# Minibinder against an IclR-family transcriptional regulator: what each substitution does

The target is an IclR family transcriptional regulator from Fictibacillus, possibly one domain of the full protein.

Target sequence: MDKSSKNGSVEKALNILEFFNERDPFYTLQQLSTETGYPKTTLFRLLCSLEKFGYVRRILKNGEILFGLGWVFIEKAALVKDQINLKELARDEMISLRNKTNLSVQLALQDGKEAIYIEQIPSFQPIRIYPEIGKRVPLYSAACPRVLLAYLSHREQEGILSDSKSNNLYQELVRIREKGFAVSKGELAEGTIAMAVPVFDGQKEVIASLSVIGLEHDHIFKDTKEVIISLKIASEAITTKLQG

Starting minibinder, the first template: MSDEEEFEEFLRRFRLAVRIAKGESFPPFPVEIPHPGITIKISKSSPPSSSSSSSSRNRARYRIGGLEIEFDFDDDDEESRRRRRRYEGLASAV

Predicted starting complex, target first:
């Protein structure tokens, strides 16, 4: 049996799941074949496997069979309950921060070598840049994930940084830990600035990263100190809520 | 402001958003323009493909030049349909 064929089928099945989103929660077989580029026979076999384990469900609408995410995801979401509670507790503070700064606000957790964005509050500005909820990025990629990386042990940092091309990132992580915040310019997209701070639990362990992002020409970035202060206040308010 | 001034300001924002979305920074995030009556979201497409479009009740999606451009309209009255045509035309300028 060819190992590449076995791994390819699993990755293809997982790739199908990535197409379902808030705007397009259901697809026909034809639509999925077009979007993925997989032949219908291959796609149908993969969908049947996903359906067997509850990751995909089918519905009948206007005489057409549509496929969407299955009910297993509700069960799996309950197993990560603490991250869901953090999202709910943090939302009001994130909205307050957005209102004060008029920047898009994000909250991210570590998951292995990656950060995953679990909440975001878009700015009121005429151009908004923000990750979709569920987006994953390497821990070394920008201010928000680097905050998470900076508070890991040196051994953990080394294991993650082996995938990075930058040899001087370690010095930046030390500075982030010393200052309690991270700033990135142009690393998410050209002409952007992101700023992030850790969110601590009651045991002073970092459980999340709270960040803002906007365009570098925004006048608010003329006083970056005030943005950082606002981030730290919001982070402390979230920590307080976690203890209640 | 006049309708023409509003459209010209939107056009400047749209061009900037396209330039940002085409950037090589990792990872690419969607760029969103919330405009009265219409929201535009620009992101990178998954693997490159020929131009395509799809449409539902109040949303139109275009895949052009390695980008996905999505227009989400608030209303479906006559005035909104005229605005829709004007703004959707911007996708062809990509």
């Amino acid at each position: 049996m060819d190992k590449s064929s076995k791994n390819g089928s699993v990755e293809k099945a997982l790739n199908i799941l990535e197409f379902f989103n808030e705007r397009d929660p259901f697809y026909t077989l034809q639509q999925l074949s077009t979007e993925t580029g997989y032949p219908k026979t291959t796609l149908f076999r993969l969908l049947c496997s996903l359906e067997k384990f509850g990751y995909v469900r089918r519905i009948l609408k206007n005489g057409e069979i549509l496929f969407g995410l299955g009910w297993v995801f509700i069960e799996k979401a309950a197993l990560v309950k603490d991250q869901i509670n953090l999202k709910e507790l943090a939302r009001d503070e994130m909205i307050s921060l957005r209102n004060k700064t008029n920047l898009s606000v994000q909250l991210a957790l570590q998951d292995g070598k990656e950060a995953i964005y679990i909440e975001q509050i878009p700015s009121f500005q005429p151009i908004r840049i923000y990750p979709e909820i569920g987006k994953r990025v390497p821990l070394y990629s920008a201010a928000c994930p680097r905050v998470l990386l900076a508070y890991l042990s040196h051994r953990e940092q080394e294991g993650i940084l082996s995938d990075s091309k930058s040899n001087n990132l370690y010095q930046e992580l030390v500075r982030i830990r010393e200052k309690g915040f991270a700033v990135s310019k142009g690393e998410l997209a050209e002409g952007t600035i992101a700023m992030a701070v850790p969110v601590f639990d009651g045991q002073k362990e970092v459980i999340a990263s709270l960040s803002v992002i906007g365009l570098e020409h925004d006048h608010i970035f003329k006083d970056t100190k005030e943005v950082i202060i606002s981030l730290k206040i919001a982070s402390e308010a979230i920590t307080t809520k976690l203890q209640g | 402001m006049s309708d023409e001034e509003e459209f010209e300001e939107f056009l400047r924002r749209f061009r900037l958003a396209v330039r940002i979305a085409k950037g090589e920074s990792f990872p690419p995030f969607p760029v969103e323009i919330p405009h009265p009556g219409i929201t535009i979201k620009i992101s990178k497409s998954s693997p490159p493909s020929s131009s395509s479009s799809s449409s539902s009740r109040n949303r139109a999606r275009y895949r052009i030049g390695g980008l996905e451009i999505e227009f989400d309209f608030d209303d479906d009255d006559e005035e909104s349909r005229r605005r829709r045509r004007r703004y959707e035309g911007l996708a062809s300028a990509v």

Every structure and every outcome below comes out of a computer model, and none of it has been checked at the bench.

## F26E + E32L

For the binder carrying F26E + E32L, association with the target is predicted to be disfavored relative to the template. F26 sits in a loop and E32 in strand 1. The first substitution trades a large aromatic ring for a negative charge, and the second trades a negative charge for a greasy side chain. Neither the template nor the mutant has a pose reliable enough to read contacts from, so the structure can't say which change hurts. The template stays as it is.

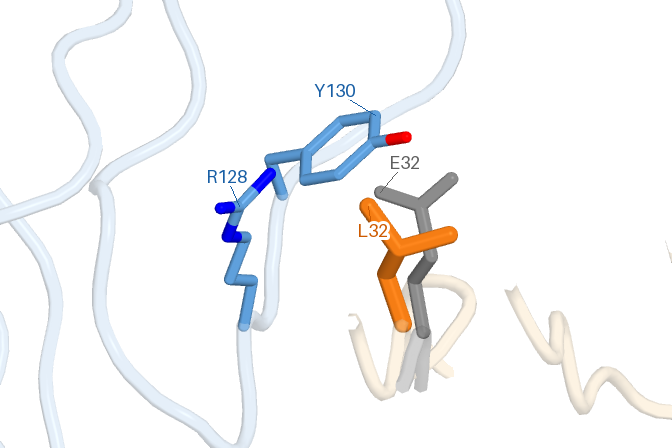
Close-up of E32L, with the old side chain in gray, the new one in orange and the target's residues, including R128 and Y130, in blue. Each close-up shows one of several predicted models, with close polar atoms joined by dashes; only those that persist from model to model count as bonds in the text.

## F29Y + E32L

Flag on F29Y + E32L: possible affinity loss, by prediction. F29 is in the same loop as F26, and tyrosine keeps the ring while adding a polar hydroxyl. E32L again removes the strand 1 charge. There is still no trustworthy pose before or after, so the contacts don't explain the result, and the two substitutions can't be separated. The template is unchanged.

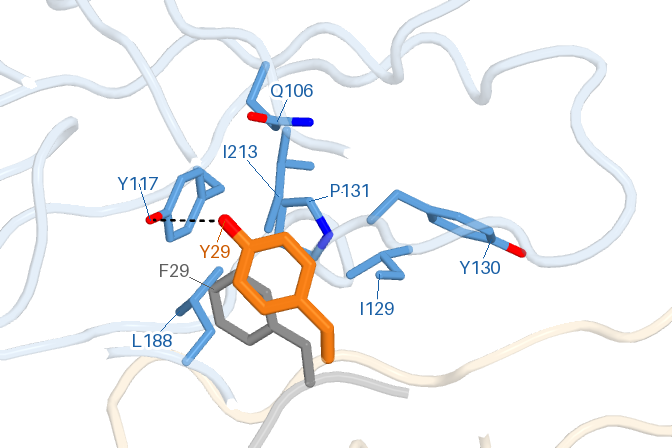
Close-up of F29Y beside target residues including Y117, Y130, P131 and L188.

## R13L + I33A

Predicted consequence of R13L + I33A for complex formation: a loss. R13 is on helix 1, where leucine removes a positive charge. I33 is on strand 1, where alanine strips away most of a hydrophobic side chain. Either could matter, but with no dependable pose on either side of the comparison, the model offers no contact to blame. The template carries on.

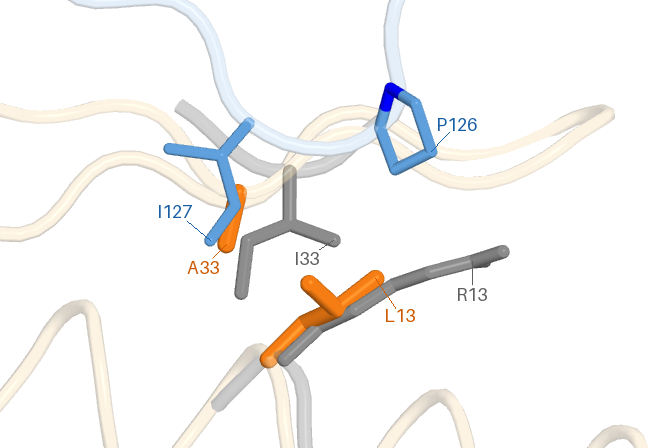
Close-up of R13L and I33A near target residues P126 and I127.

## R13A + E70R

If R13A + E70R is introduced, the predicted verdict for binding is no real change. R13A cuts the helix 1 arginine back to a stub, and E70R reverses the charge on strand 5. Both are drastic on paper, yet the mutant ranks about level with the template. Contacts can't be read reliably here either, so why it tolerates the pair stays open. The template is kept.

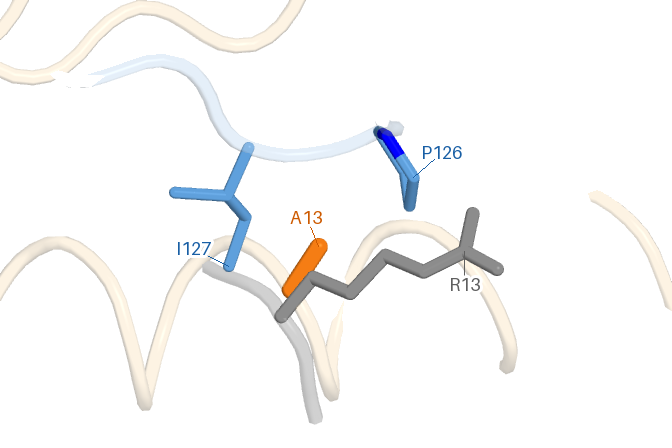
Close-up of R13A near target residues P126 and I127.

## P30I + S50A

For the binder carrying P30I + S50A, association with the target is predicted to be strongly favored over the template. This mutant also has a pose worth reading. I30, on strand 1, makes a backbone-to-backbone H-bond with target Y130, and its side chain rests against Y130 and E132. A50, in a loop, has no lasting contact with the target.

A likely reason is that isoleucine suits a β-strand far better than proline does. The contacts point to position 30, though S50A is never tested alone. This mutant becomes the new template.

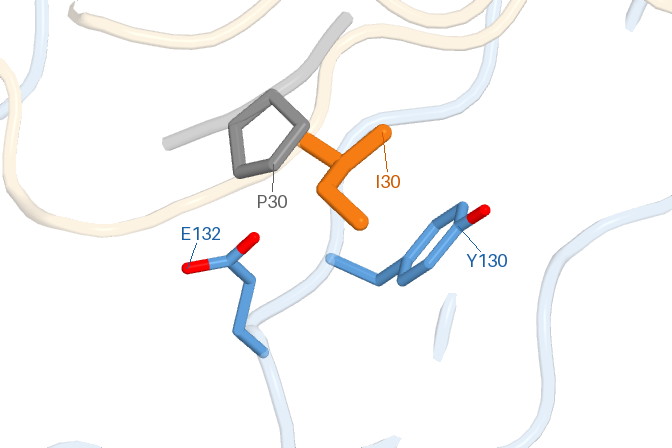
Close-up of P30I with target residues Y130 and E132.

## F26D + F29M

Flag on F26D + F29M: possible affinity loss, by prediction. In the template, F26 leans on target I129 and its backbone H-bonds with the backbone of L188. D26 loses both and has only marginal contact with V137, S141 and E187. F29 sits against Y117, Y130, P131 and I213; M29 keeps Y130 and P131, picks up I129, and gives up the other two. Binder P27 gains contact with V137.

The probable problem is a charged aspartate where an aromatic ring met a hydrophobic surface, but M29 may contribute. The template stands.

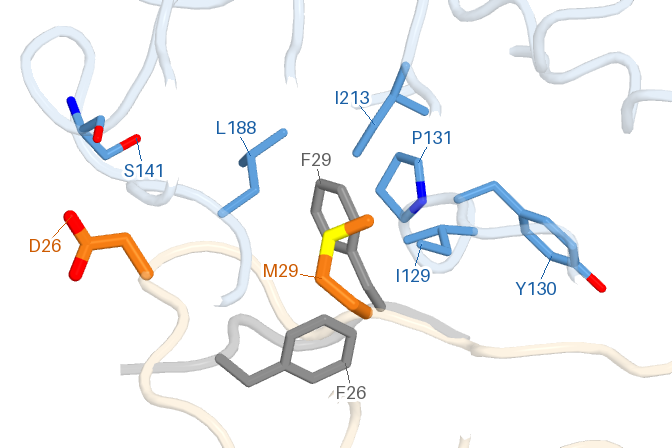
Close-up of F29M and F26D, the old binder laid onto the new pose, with target residues including I129, Y130, P131 and L188.

## I30Y + I33L

Predicted consequence of I30Y + I33L for complex formation: a loss. Locally, Y30 looks good. It keeps the backbone H-bond with target Y130 and the contacts with Y130 and E132, then adds an H-bond to E132 and contact with R23. L33 stays peripheral, near P126 and I127.

The cost shows up elsewhere. Binder I20 lets go of I129 and A189, and F26 leaves I129 for P138 and S141. Perhaps the bulkier tyrosine shifts the binder, but I33L could share the blame. The template is retained.

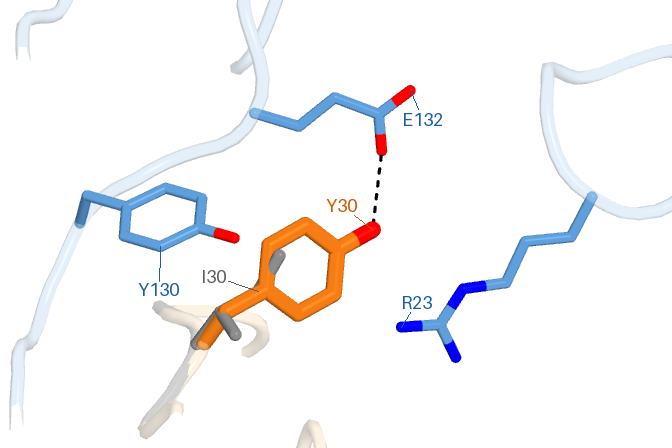
Close-up of I30Y, the old binder laid onto the new pose, with target residues R23, Y130 and E132.

## R13H + I20A

If R13H + I20A is introduced, the predicted verdict for binding is a large impairment. H13 keeps the helix 1 contacts with target P126 and I127. I20, also on helix 1, normally presses against I129 and A189; A20 only grazes A189 and E190. F26 also drops I129 and P27 drops L188, while S25 gains H-bonds with the backbones of E187 and L188.

Alanine is probably too small to fill isoleucine's place. That fits the contacts, although the two changes arrive together. The template remains.

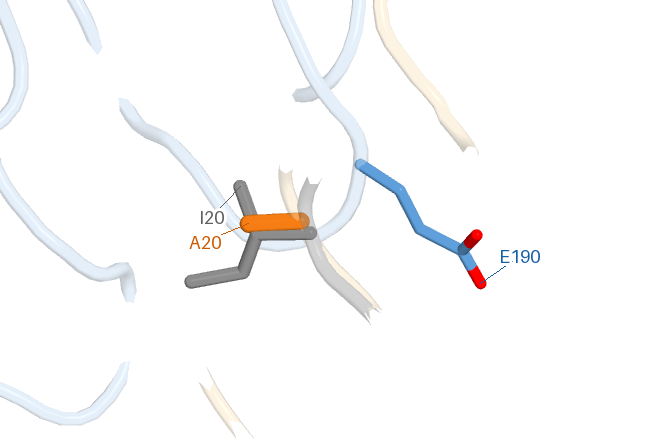
Close-up of I20A, the old binder laid onto the new pose, with target residue E190.

## I20V + F26E

For the binder carrying I20V + F26E, association with the target is predicted to be strongly disfavored relative to the template. V20 is just one carbon shorter than isoleucine, yet its contacts with target I129, A189, E190, T192 and L215 are all faint. E26 loses I129 and the backbone H-bond with L188, and touches S141 instead. New contacts from E24 and S25 around E187–A189 don't make up for this.

A charge replacing the aromatic ring at 26 is a plausible culprit, but the weakened packing at 20 can't be ruled out. The template is not replaced.

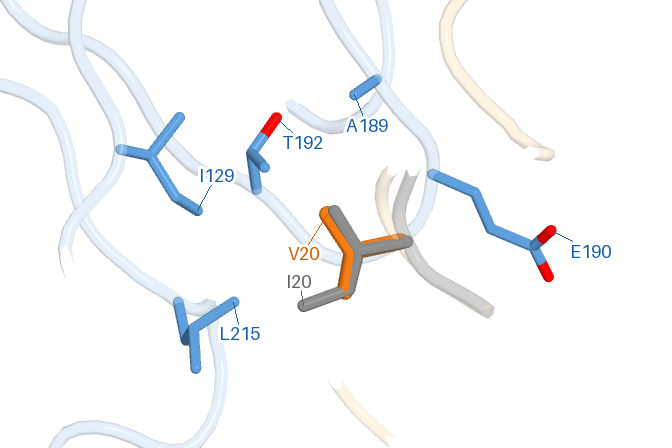
Close-up of I20V, the old binder laid onto the new pose, with target residues I129, A189, E190, T192 and L215.

## P34V + P47N

Flag on P34V + P47N: possible affinity gain, by prediction, and a clear one. P34, on strand 1, sits against target P126 and R128. V34 keeps the R128 contact and adds a backbone-to-backbone H-bond with P126. The mutant loses the salt bridge between binder E32 and target R128, so the gain has a price. Position 47 is in a loop and has no steady target contact with either residue.

As at position 30, valine is likely a better strand residue than proline. P47N isn't isolated, so its share is unknown. This mutant is the new template.

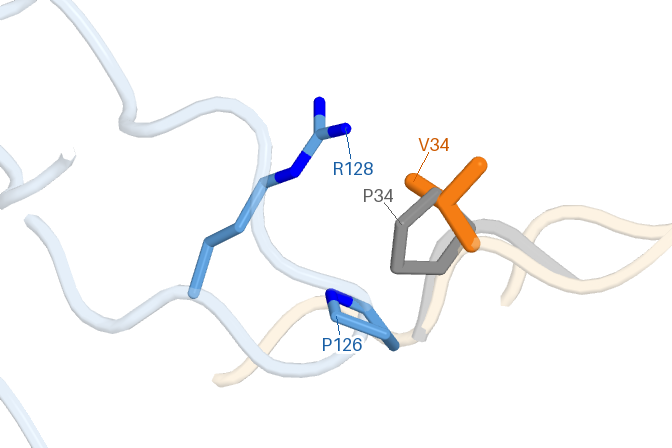
Close-up of P34V, the old binder laid onto the new pose, with target residues P126 and R128.

## E68T + D77T

Predicted consequence of E68T + D77T for complex formation: no real difference. E68, on strand 5, has only a glancing contact with target R23, and T68 has none that lasts. D77, in a loop, doesn't touch the target before or after. Removing two negative charges from the edge of the interface probably costs little because neither does much there. The template is unchanged.

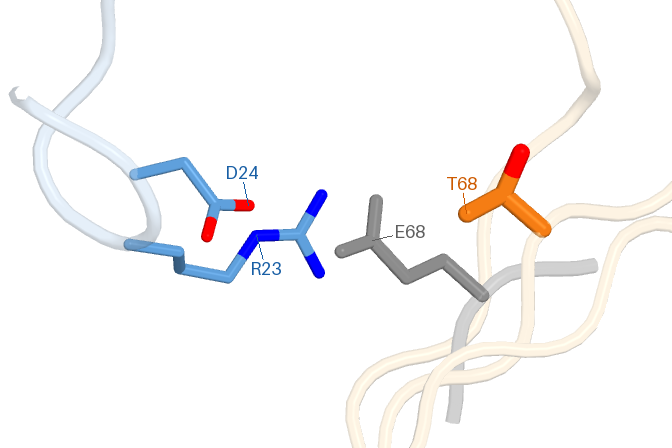
Close-up of E68T with target residues R23 and D24.

## I20M + F29L

If I20M + F29L is introduced, the predicted verdict for binding is impairment. M20 still covers target I129 and A189, but swaps T192 for L215. L29 gives up Y117, Y130 and P131 and turns to I129 and L188. Around them, L16 loses I127, and F26 loses both I129 and its backbone H-bond with L188. The side chain of S25 gains an H-bond to the L188 backbone.

Both replacements are hydrophobic, so greasiness alone doesn't seem to be enough; shape probably matters too. Which one does the damage is unresolved. The template holds.

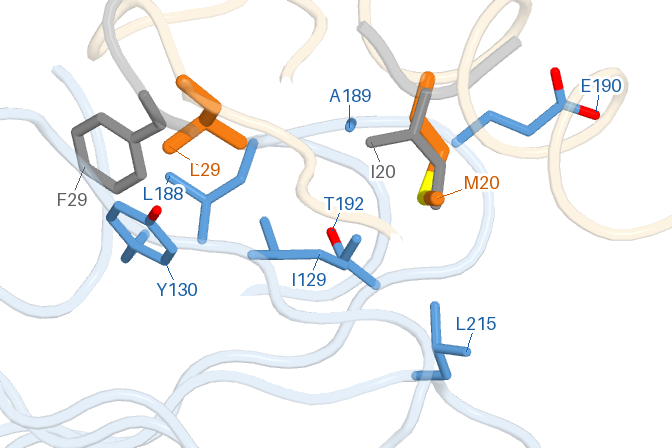
Close-up of I20M and F29L with target residues including I129, Y130, L188, A189 and L215.

## R13K + R63E

For the binder carrying R13K + R63E, association with the target is predicted to be on par with the template. K13 keeps the positive charge and the contacts with target P126 and I127. R63, on strand 4, forms a salt bridge with E35; E63 can't, and has no steady contact. Putting a negative charge near E35 would be expected to hurt, so this bridge probably contributes little in the model. The template stays.

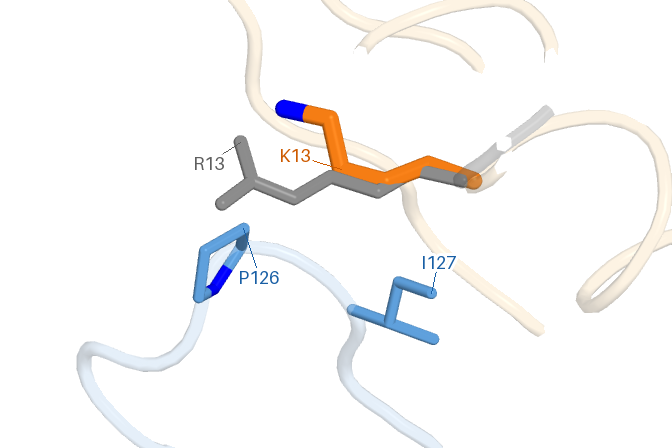
Close-up of R13K with target residues P126 and I127.

## V31E + I33M

Flag on V31E + I33M: possible affinity loss, by prediction, and a large one. Both residues are on strand 1. V31 lightly touches target I127, R128 and I129, while E31 sits more fully against I127 and I129. M33 moves from the edge of P126 onto I127. Meanwhile I20 loses I129 and A189, F26 trades I129 for S141, and F29 takes up I129 and L188.

A glutamate against two isoleucines is a poor match, which may be why the neighbors rearrange. I33M could also play a part. The template is kept.

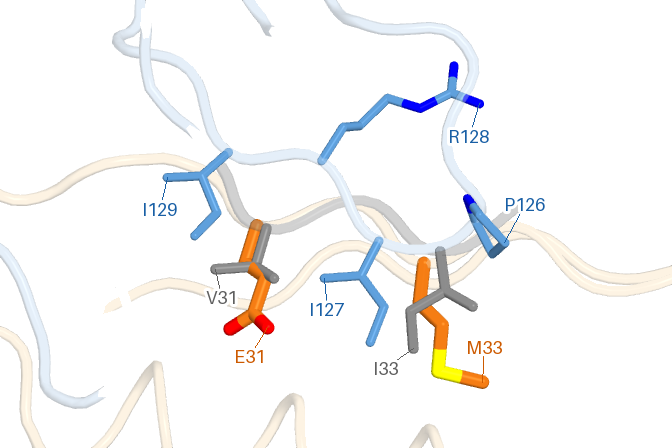
Close-up of V31E and I33M with target residues P126, I127, R128 and I129.

## R13Y + R61Y

Predicted consequence of R13Y + R61Y for complex formation: no real difference. Y13 rests on target P126 and I127 just as arginine does. R61, on strand 4, has a salt bridge with D24; Y61 loses it and lies against R23 instead. P28 also gains contact with K135, and E32 regains its salt bridge with R128. These new contacts may offset the lost one. The template carries forward.

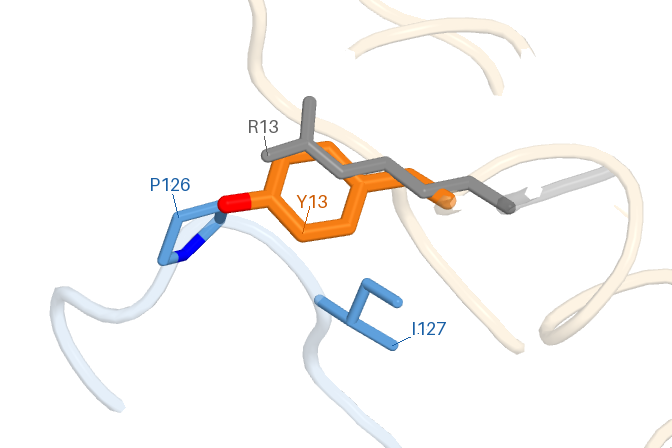
Close-up of R13Y with target residues P126 and I127.

## I33L + V34F

If I33L + V34F is introduced, the predicted verdict for binding is impairment. F34 keeps everything V34 has: the backbone H-bond with target P126 and the contact with R128. L33 still only skims P126, plus I127. There are even gains, with F29 reaching I129, E32 bridging to R128 and R61 touching R23. The one listed loss is I20's contact with A189. That is thin evidence, so the contacts don't really explain the drop. The template stands.

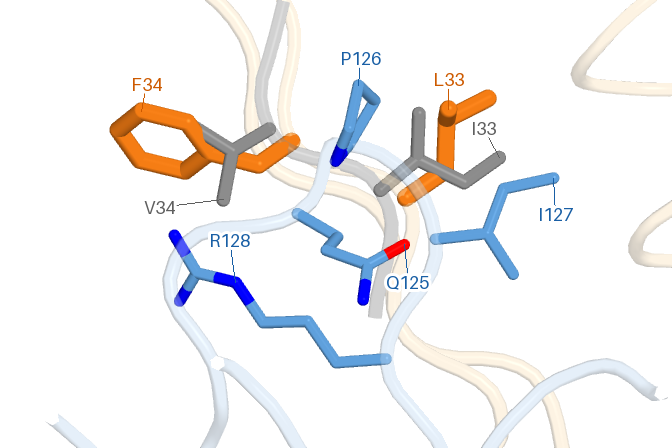
Close-up of V34F and I33L with target residues Q125, P126, I127 and R128.

## I33R + N47S

For the binder carrying I33R + N47S, association with the target is predicted to be strongly disfavored relative to the template. I33 has only a light contact with target P126, and N47 has no steady one. The mutant no longer gives a dependable pose, so its new contacts can't be read. Swapping a hydrophobic strand residue for a charged one is the likelier cause, but N47S isn't separated from it. The template is not replaced.

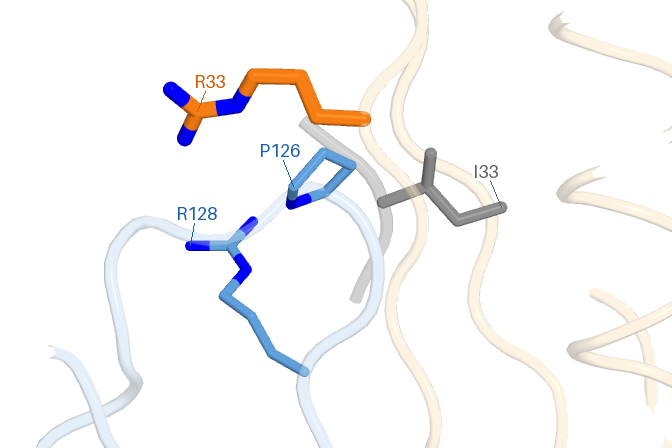
Close-up of I33R with target residues P126 and R128.

## The overall best and what this target wants

The best design overall is the P34V + P47N mutant, which also carries P30I and S50A. It is predicted to be far better than the starting minibinder.

Final sequence: MSDEEEFEEFLRRFRLAVRIAKGESFPPFIVEIVHPGITIKISKSSNPSASSSSSSRNRARYRIGGLEIEFDFDDDDEESRRRRRRYEGLASAV

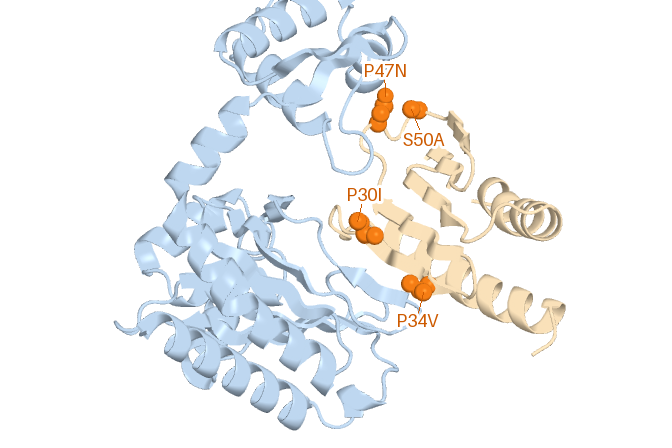
The whole final complex, with the target in pale blue, the binder in pale orange and the side chains that differ from the start as orange spheres.

Strand 1 is the core. The backbones of I30, E32 and V34 H-bond with those of target Y130, R128 and P126. The predictions favor strand-friendly β-branched residues at 30 and 34, where replacing proline coincides with both improvements. Going bigger, to tyrosine at 30 or phenylalanine at 34, coincides with losses, each time alongside I33L.

Keep 31 and 33 hydrophobic. Glutamate at 31 and arginine at 33 both appear in badly predicted mutants. Alanine, leucine and methionine at 33 also appear only in losing pairs, so isoleucine is the safe choice. Keep E32 as well, since leucine there is in two losing pairs, though neither has a readable pose.

Around the strand, the target offers a hydrophobic surface. I20 meets I129, A189 and T192; F26 meets I129 and L188; F29 meets Y117, Y130 and P131. The predictions favor isoleucine at 20 and phenylalanine at 26 and 29. Every replacement tried there belongs to a losing pair, so the pattern is consistent even though no single change is isolated. Above all, avoid acids at 26 and a cut-down side chain at 20.

The rim is more forgiving. Position 13 takes alanine, lysine or tyrosine in mutants that rank level with the template. The salt bridges from R61 to D24 and from R63 to E35 can each go without a predicted penalty in the pairs tested. Spend design effort on the strand and its hydrophobic neighbors before adding charges at the edge.